# A nanobody against a fungal lipocalin-family protein

The target was a lipocalin/cytosolic fatty-acid binding domain-containing protein from sordariomyceta.

Target sequence: MKCSTFIALFSFSFAVIADFDMYHGKWMVLGEFEVDRDIWQIFQTDPNCDQAWNTPVTDDSYDVSGNKLGVRCVGSGCDGSNDPWDIDLVEMHYSNNPLYHWTIYKNRDSYAMIGLDGRVYGNCDPFPSVSYYCPQFASWIRGDRKFRCYTQFTAAQINEGRNNH

Starting nanobody, numbered sequentially rather than by an antibody scheme: QVQLQESGGGLVQAGGSLRLSCAASGRTVDDYTMGWFRQAPGKEREFVTAIIRLGDITNYADSVKGRFTISRDNAKNTAYLQMNSLKPEDTAVYYCAGHLGLSGTSSDYYNYWGQGTQVTVSS

Nothing was measured at the bench; every structure and effect on binding here is a prediction.

## Round 1: Arg53→Ser + Leu54→Tyr

Modelling placed Arg53→Ser + Leu54→Tyr below the reference, which was the starting nanobody. In CDR2, Arg53 had hydrogen-bonded to the backbone of target Val57, and Leu54 had rested against target Trp27. Serine only grazed that tryptophan, and tyrosine only grazed target Arg37. Removing a positive charge from beside target Arg162 apparently did not repay those losses.

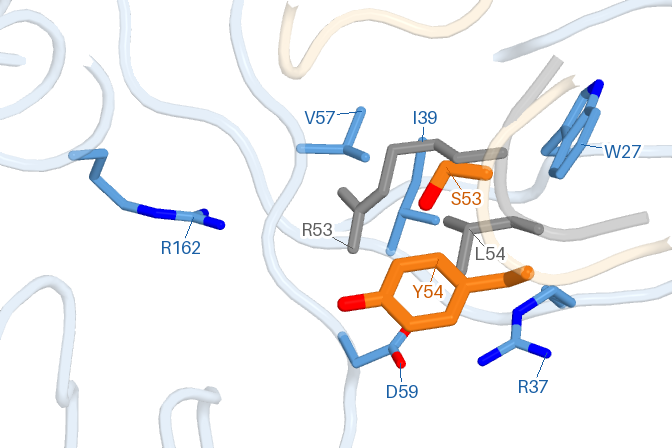
Arg53→Ser + Leu54→Tyr near target Trp27, Arg37, Val57 and Arg162, with old side chains gray, new ones orange and target residues blue. The close-ups each come from a single predicted structure, whose polar contacts are dashed; the discussion ignores those that don't recur across predictions.

## Round 2: Arg53→Leu + Tyr109→Arg

The computed verdict on Arg53→Leu + Tyr109→Arg was strongly unfavorable. Leucine could not supply Arg53's side-chain hydrogen bond. Tyr109, in CDR3, had hydrogen-bonded to target Asp50 and lain against both it and Asn54. Arginine might seem a natural partner for that aspartate, but the pair gave no reliable pose in which to check.

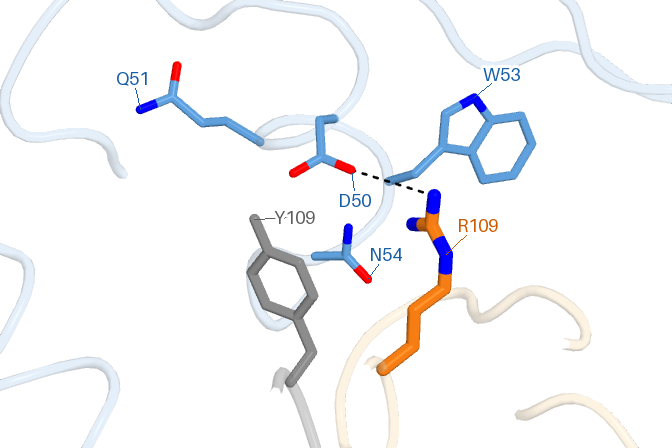
Tyr109→Arg beside target Asp50, Gln51, Trp53 and Asn54.

## Round 3: Leu54→Val

With Leu54→Val in the binder, predicted affinity fell. The shorter CDR2 side chain still met target Trp27 and also touched target Arg37, so the contacts alone did not explain the drop. Leucine may simply have fitted the indole surface better.

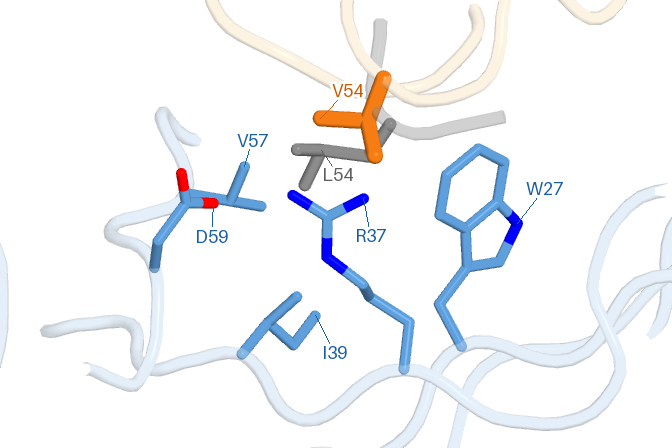
Leu54→Val with target Trp27, Arg37 and Ile39.

## Round 4: Tyr109→Thr

Tyr109→Thr was predicted to loosen binding. Threonine stayed against target Asn54 but lost both the packing and the hydrogen bond at target Asp50. It still offered a hydroxyl, but presumably lacked the reach that tyrosine's ring provided.

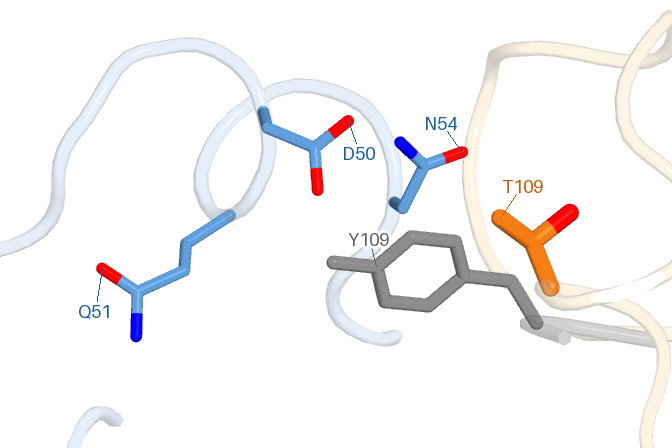
Tyr109→Thr facing target Asp50, Gln51 and Asn54.

## Round 5: Tyr32→Gly + Arg53→Thr

Tyr32→Gly + Arg53→Thr made a weaker predicted binder than the reference. Tyr32, in CDR1, had only brushed target Asn163, while Arg53 had bonded to the target's Val57 backbone. Neither replacement held a lasting contact, and binder Arg27 also stopped packing against target His165. Glycine may have loosened CDR1, though its effect could not be separated from the loss of Arg53.

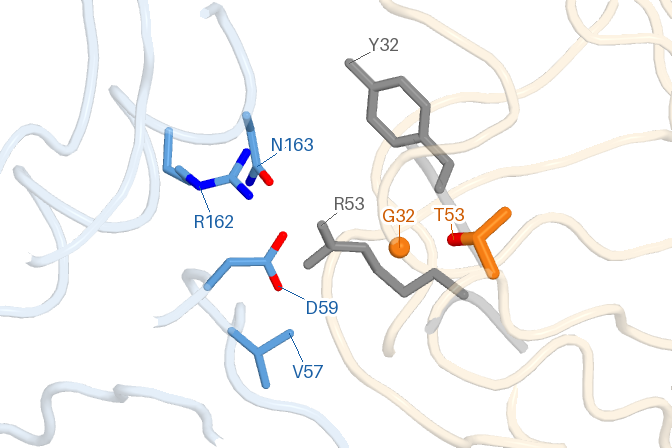
Tyr32→Gly + Arg53→Thr near target Val57, Asp59, Arg162 and Asn163.

## Round 6: Arg27→Asn + Tyr109→Asn

Modelling put Arg27→Asn + Tyr109→Asn about level with the reference, which stayed in place. In CDR1, Asn27 kept arginine's packing on target His165 but not its hydrogen bond to that residue's backbone. Binder Asn109 gave up target Asp50, yet lay against target Asn54 and hydrogen-bonded to it, a bond threonine had not made. The new bond may have compensated, or removing Arg27 may have offset a loss.

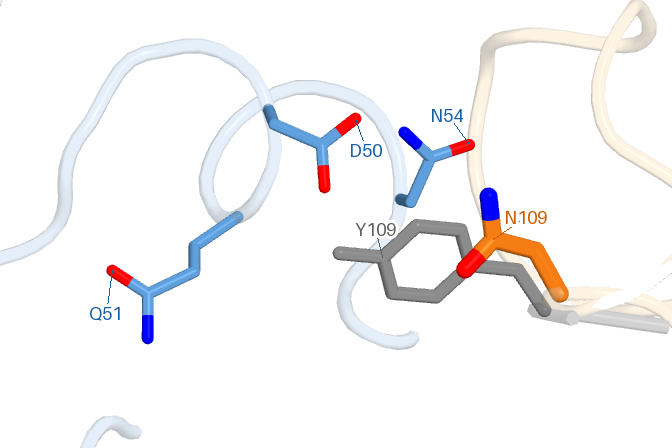
Tyr109→Asn beside target Asp50, Gln51 and Asn54.

## Round 7: Leu102→Ile + Tyr112→Ser

For Leu102→Ile + Tyr112→Ser, the prediction was sharply unfavorable. Both positions lay in CDR3. Leu102 had nestled among target Trp27, Trp53 and Val57, with a main-chain hydrogen bond to Trp53. Tyr112 had rested on target Asn163 and bonded to the backbone of Asn163 and Asn164. The variant had no dependable pose, and this round alone could not say which change was responsible.

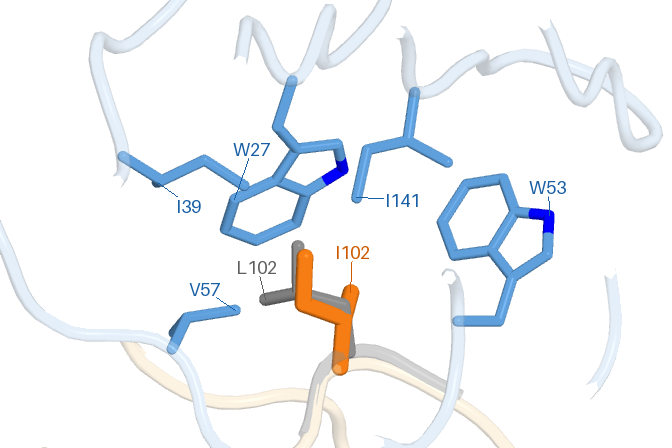
Leu102→Ile among target Trp27, Ile39, Trp53, Val57 and Ile141.

## Round 8: Leu102→Pro + Ser103→Ala

Predicted affinity dropped steeply with Leu102→Pro + Ser103→Ala. Proline kept leucine's hydrophobic neighbors and added target Ile141, but both CDR3 positions lost their main-chain hydrogen bonds to target Trp53. Ala103 instead packed on target Trp27 and made a backbone hydrogen bond with it.

The pose shifted. Binder Arg27 gained contact with target Asn163 while Tyr112 lost its packing there, and binder Ile57 moved from target Trp27 to Arg37. Proline has no amide hydrogen and restricts the backbone, so it plausibly upset the loop's pairing with the target.

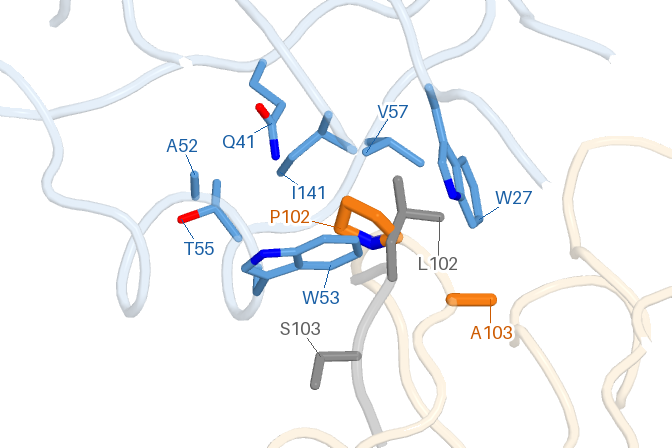
Leu102→Pro + Ser103→Ala with target Trp27, Trp53, Val57 and Ile141.

## Round 9: Leu102→Val + Ser103→Tyr

Leu102→Val + Ser103→Tyr was computed to bind far more loosely, with no trustworthy pose. The original residues had both packed against target Trp53 and paired with its backbone. Valine may have underfilled the hydrophobic site, or tyrosine may have been too bulky for serine's place.

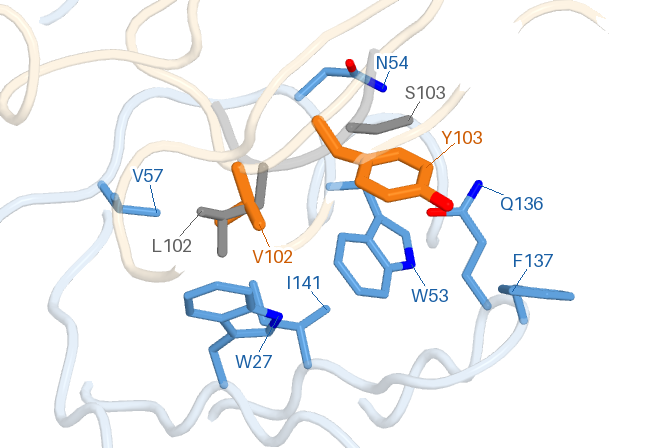
Leu102→Val + Ser103→Tyr near target Trp27, Trp53, Val57 and Phe137.

## Round 10: Leu100→Val + Gly101→Met

Leu100→Val + Gly101→Met yielded a much weaker predicted binder, which could not be placed with confidence. In CDR3, Leu100 had bridged target Pro56, Arg162 and Asn163 while its backbone bonded to that of target Val57. Gly101 had skimmed the target from Trp53 to Pro56. A glycine that close may leave no room for a side chain, although shortening Leu100 could also have mattered.

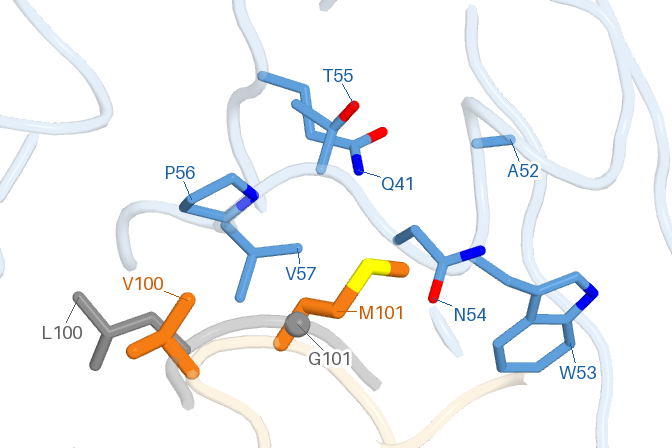
Leu100→Val + Gly101→Met along target Trp53, Asn54, Thr55, Pro56 and Val57.

## Round 11: Tyr109→Leu + Tyr112→Asn

Modelling ranked Tyr109→Leu + Tyr112→Asn far below the reference and gave no reliable pose. The pair removed both rings that had held this end of CDR3, one at target Asp50 and Asn54, the other at target Asn163 and Asn164. Leucine's side chain cannot hydrogen-bond, and asparagine may have been too short to stand in at 112.

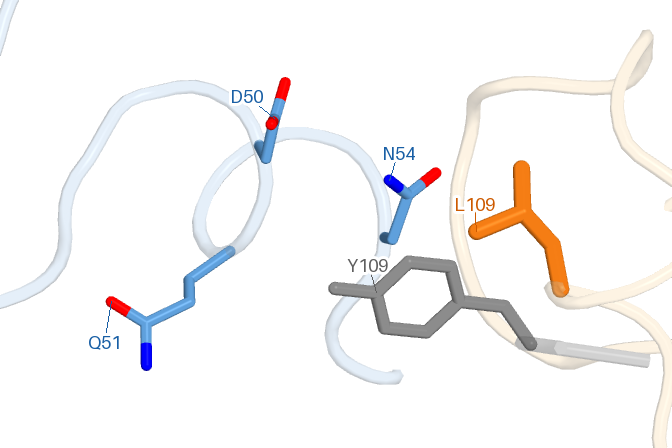
Tyr109→Leu beside target Asp50, Gln51 and Asn54.

## Round 12: Leu100→Ile + Tyr112→Ser

The computed effect of Leu100→Ile + Tyr112→Ser was strongly unfavorable, and the binder's position was again uncertain. Both original residues had leaned on target Asn163. Isoleucine branches nearer the backbone and might have fitted poorly, but serine at 112 had already accompanied a lost pose, making it a reasonable suspect.

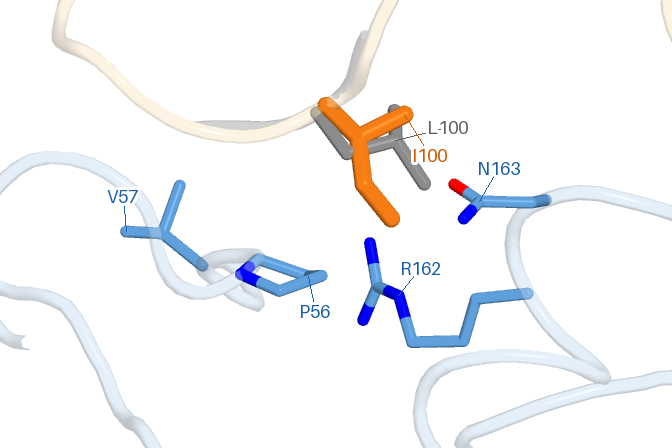
Leu100→Ile with target Pro56, Val57, Arg162 and Asn163.

## Round 13: Gly55→Ile + Leu102→Ile

With Gly55→Ile + Leu102→Ile, predicted affinity rose, and this design became the reference. Gly55, in CDR2, had scarcely reached target Trp27. Isoleucine packed against it and target Val35, although binder Ile57 lost its own contact with the tryptophan. Ile102 retained leucine's contacts with target Trp27, Trp53 and Val57, including the main-chain bond.

The new hydrophobic contact at 55 was the likelier source of the gain, but neither change was tried alone. Since isoleucine could fit at 102, suspicion for round 7 also fell more heavily on Tyr112→Ser.

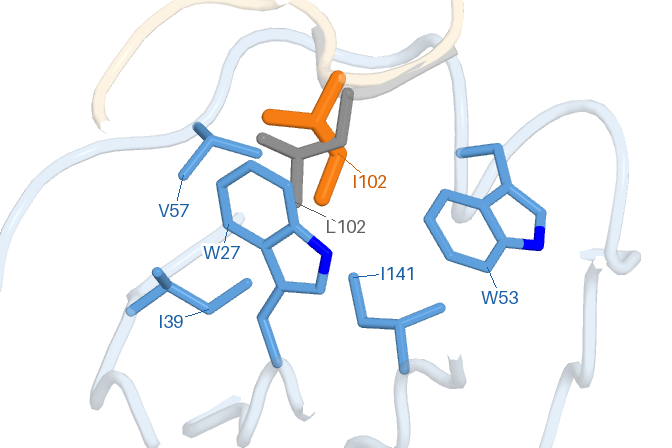
Leu102→Ile surrounded by target Trp27, Ile39, Trp53, Val57 and Ile141.

## Round 14: Gly26→Ser + Arg27→Ile

Gly26→Ser + Arg27→Ile was predicted to tighten binding, and both CDR1 changes were carried forward. In the preceding reference, Gly26 had no persistent contact, while Arg27 lay on target His165 and bonded to the backbone of target Arg162. Ser26 made a backbone hydrogen bond with His165, whereas Ile27 only brushed target Asn164 and His165. Binder Asn111 also lost its hydrogen bond to target Asn163.

The contacts did not readily explain the gain. Serine may have steadied the loop, or removing a positive charge near target Arg162 may have helped.

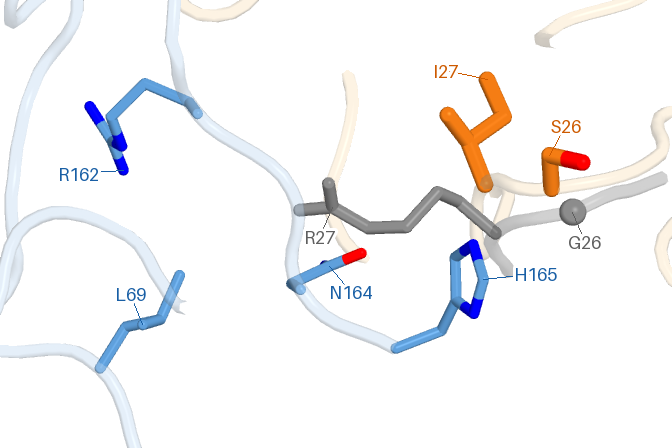
Gly26→Ser + Arg27→Ile near target Arg162, Asn164 and His165.

## Round 15: Ile55→Met

Ile55→Met gave a stronger predicted binder and became the new reference. By then, Ile55 in CDR2 was touching target Trp27, Val29 and Val35. Methionine kept these and extended to target Asp36 and Arg37. Binder Leu54 gained a backbone hydrogen bond with that arginine, and binder Ile57 returned to target Trp27. As a lone change, methionine earned the credit, probably because its long, flexible chain followed the strand surface and let its neighbors settle.

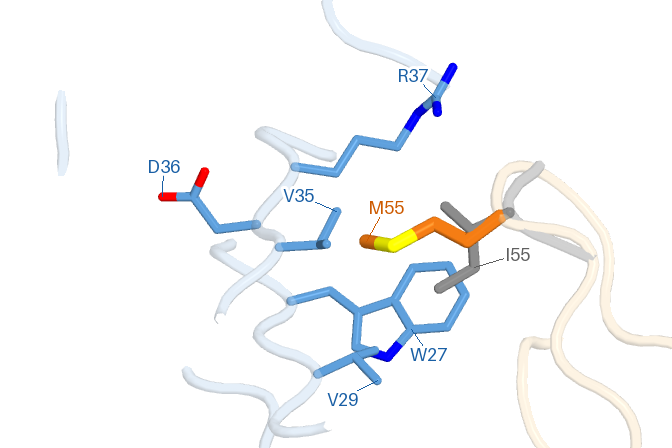
Ile55→Met across target Trp27, Val29, Val35, Asp36 and Arg37.

## Round 16: Leu54→Pro + Tyr112→Phe

Modelling placed Leu54→Pro + Tyr112→Phe far below the reference. Proline still packed on target Trp27 and Arg37 but lost the backbone hydrogen bond with Arg37. Phenylalanine remained against target Asn163 but, lacking the hydroxyl, made neither of tyrosine's bonds to the Asn163 backbone and to Asn164.

Binder Arg53 traded its bond to target Val57 for a salt bridge with target Asp59, and Met55 slipped off target Arg37. Retained packing and a new salt bridge apparently could not make up for the lost hydrogen bonds, though the blame could not be divided between the changes.

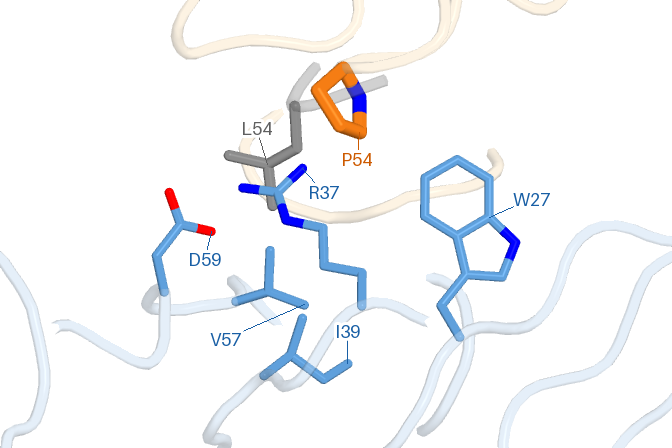
Leu54→Pro with target Trp27, Arg37, Val57 and Asp59.

## The resulting nanobody

The best design came from round 15 and carried Gly26→Ser + Arg27→Ile + Gly55→Met + Leu102→Ile. It was predicted to bind far better than the start, with a confidently modelled interface. In that model, binder Tyr32 hydrogen-bonded to the backbone of target Arg162 and Asn163, and binder Asn111 again bonded to Asn163.

Final sequence: QVQLQESGGGLVQAGGSLRLSCAASSITVDDYTMGWFRQAPGKEREFVTAIIRLMDITNYADSVKGRFTISRDNAKNTAYLQMNSLKPEDTAVYYCAGHLGISGTSSDYYNYWGQGTQVTVSS

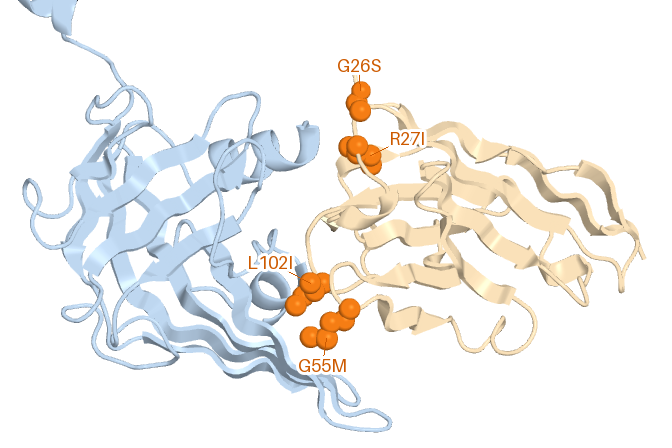
The whole final complex, with the target pale blue, the binder pale orange and side chains that differ from the start shown as orange spheres.

## What the target wants from a binder

The predictions favored hydrophobic coverage of target Trp27 and its neighboring strands, supplied by binder Ile52, Leu54, Met55 and Ile57. Methionine was the best residue tried at 55, and leucine beat valine at 54. Binder Arg53 was worth keeping for its bond to target Val57, although it was only ever replaced alongside another change.

In CDR3, they favored Leu100, Gly101, leucine or isoleucine at 102, and Ser103, a stretch that paired with the backbone of target Val57 and Trp53. The polar flanks suited tyrosines: binder Tyr109 at target Asp50 and Asn54, and binder Tyr112 at target Asn163 and Asn164. Asparagine at 109 held level in one pairing, and CDR1 did well with Ser26 and Ile27 together.

The changes to avoid, on these predictions, were proline at binder positions 54 or 102, bulk at 101 or 103, branching near the backbone at 100, and any of the tried replacements for Tyr112. Each came from paired changes, so they remain cautions rather than individually established effects.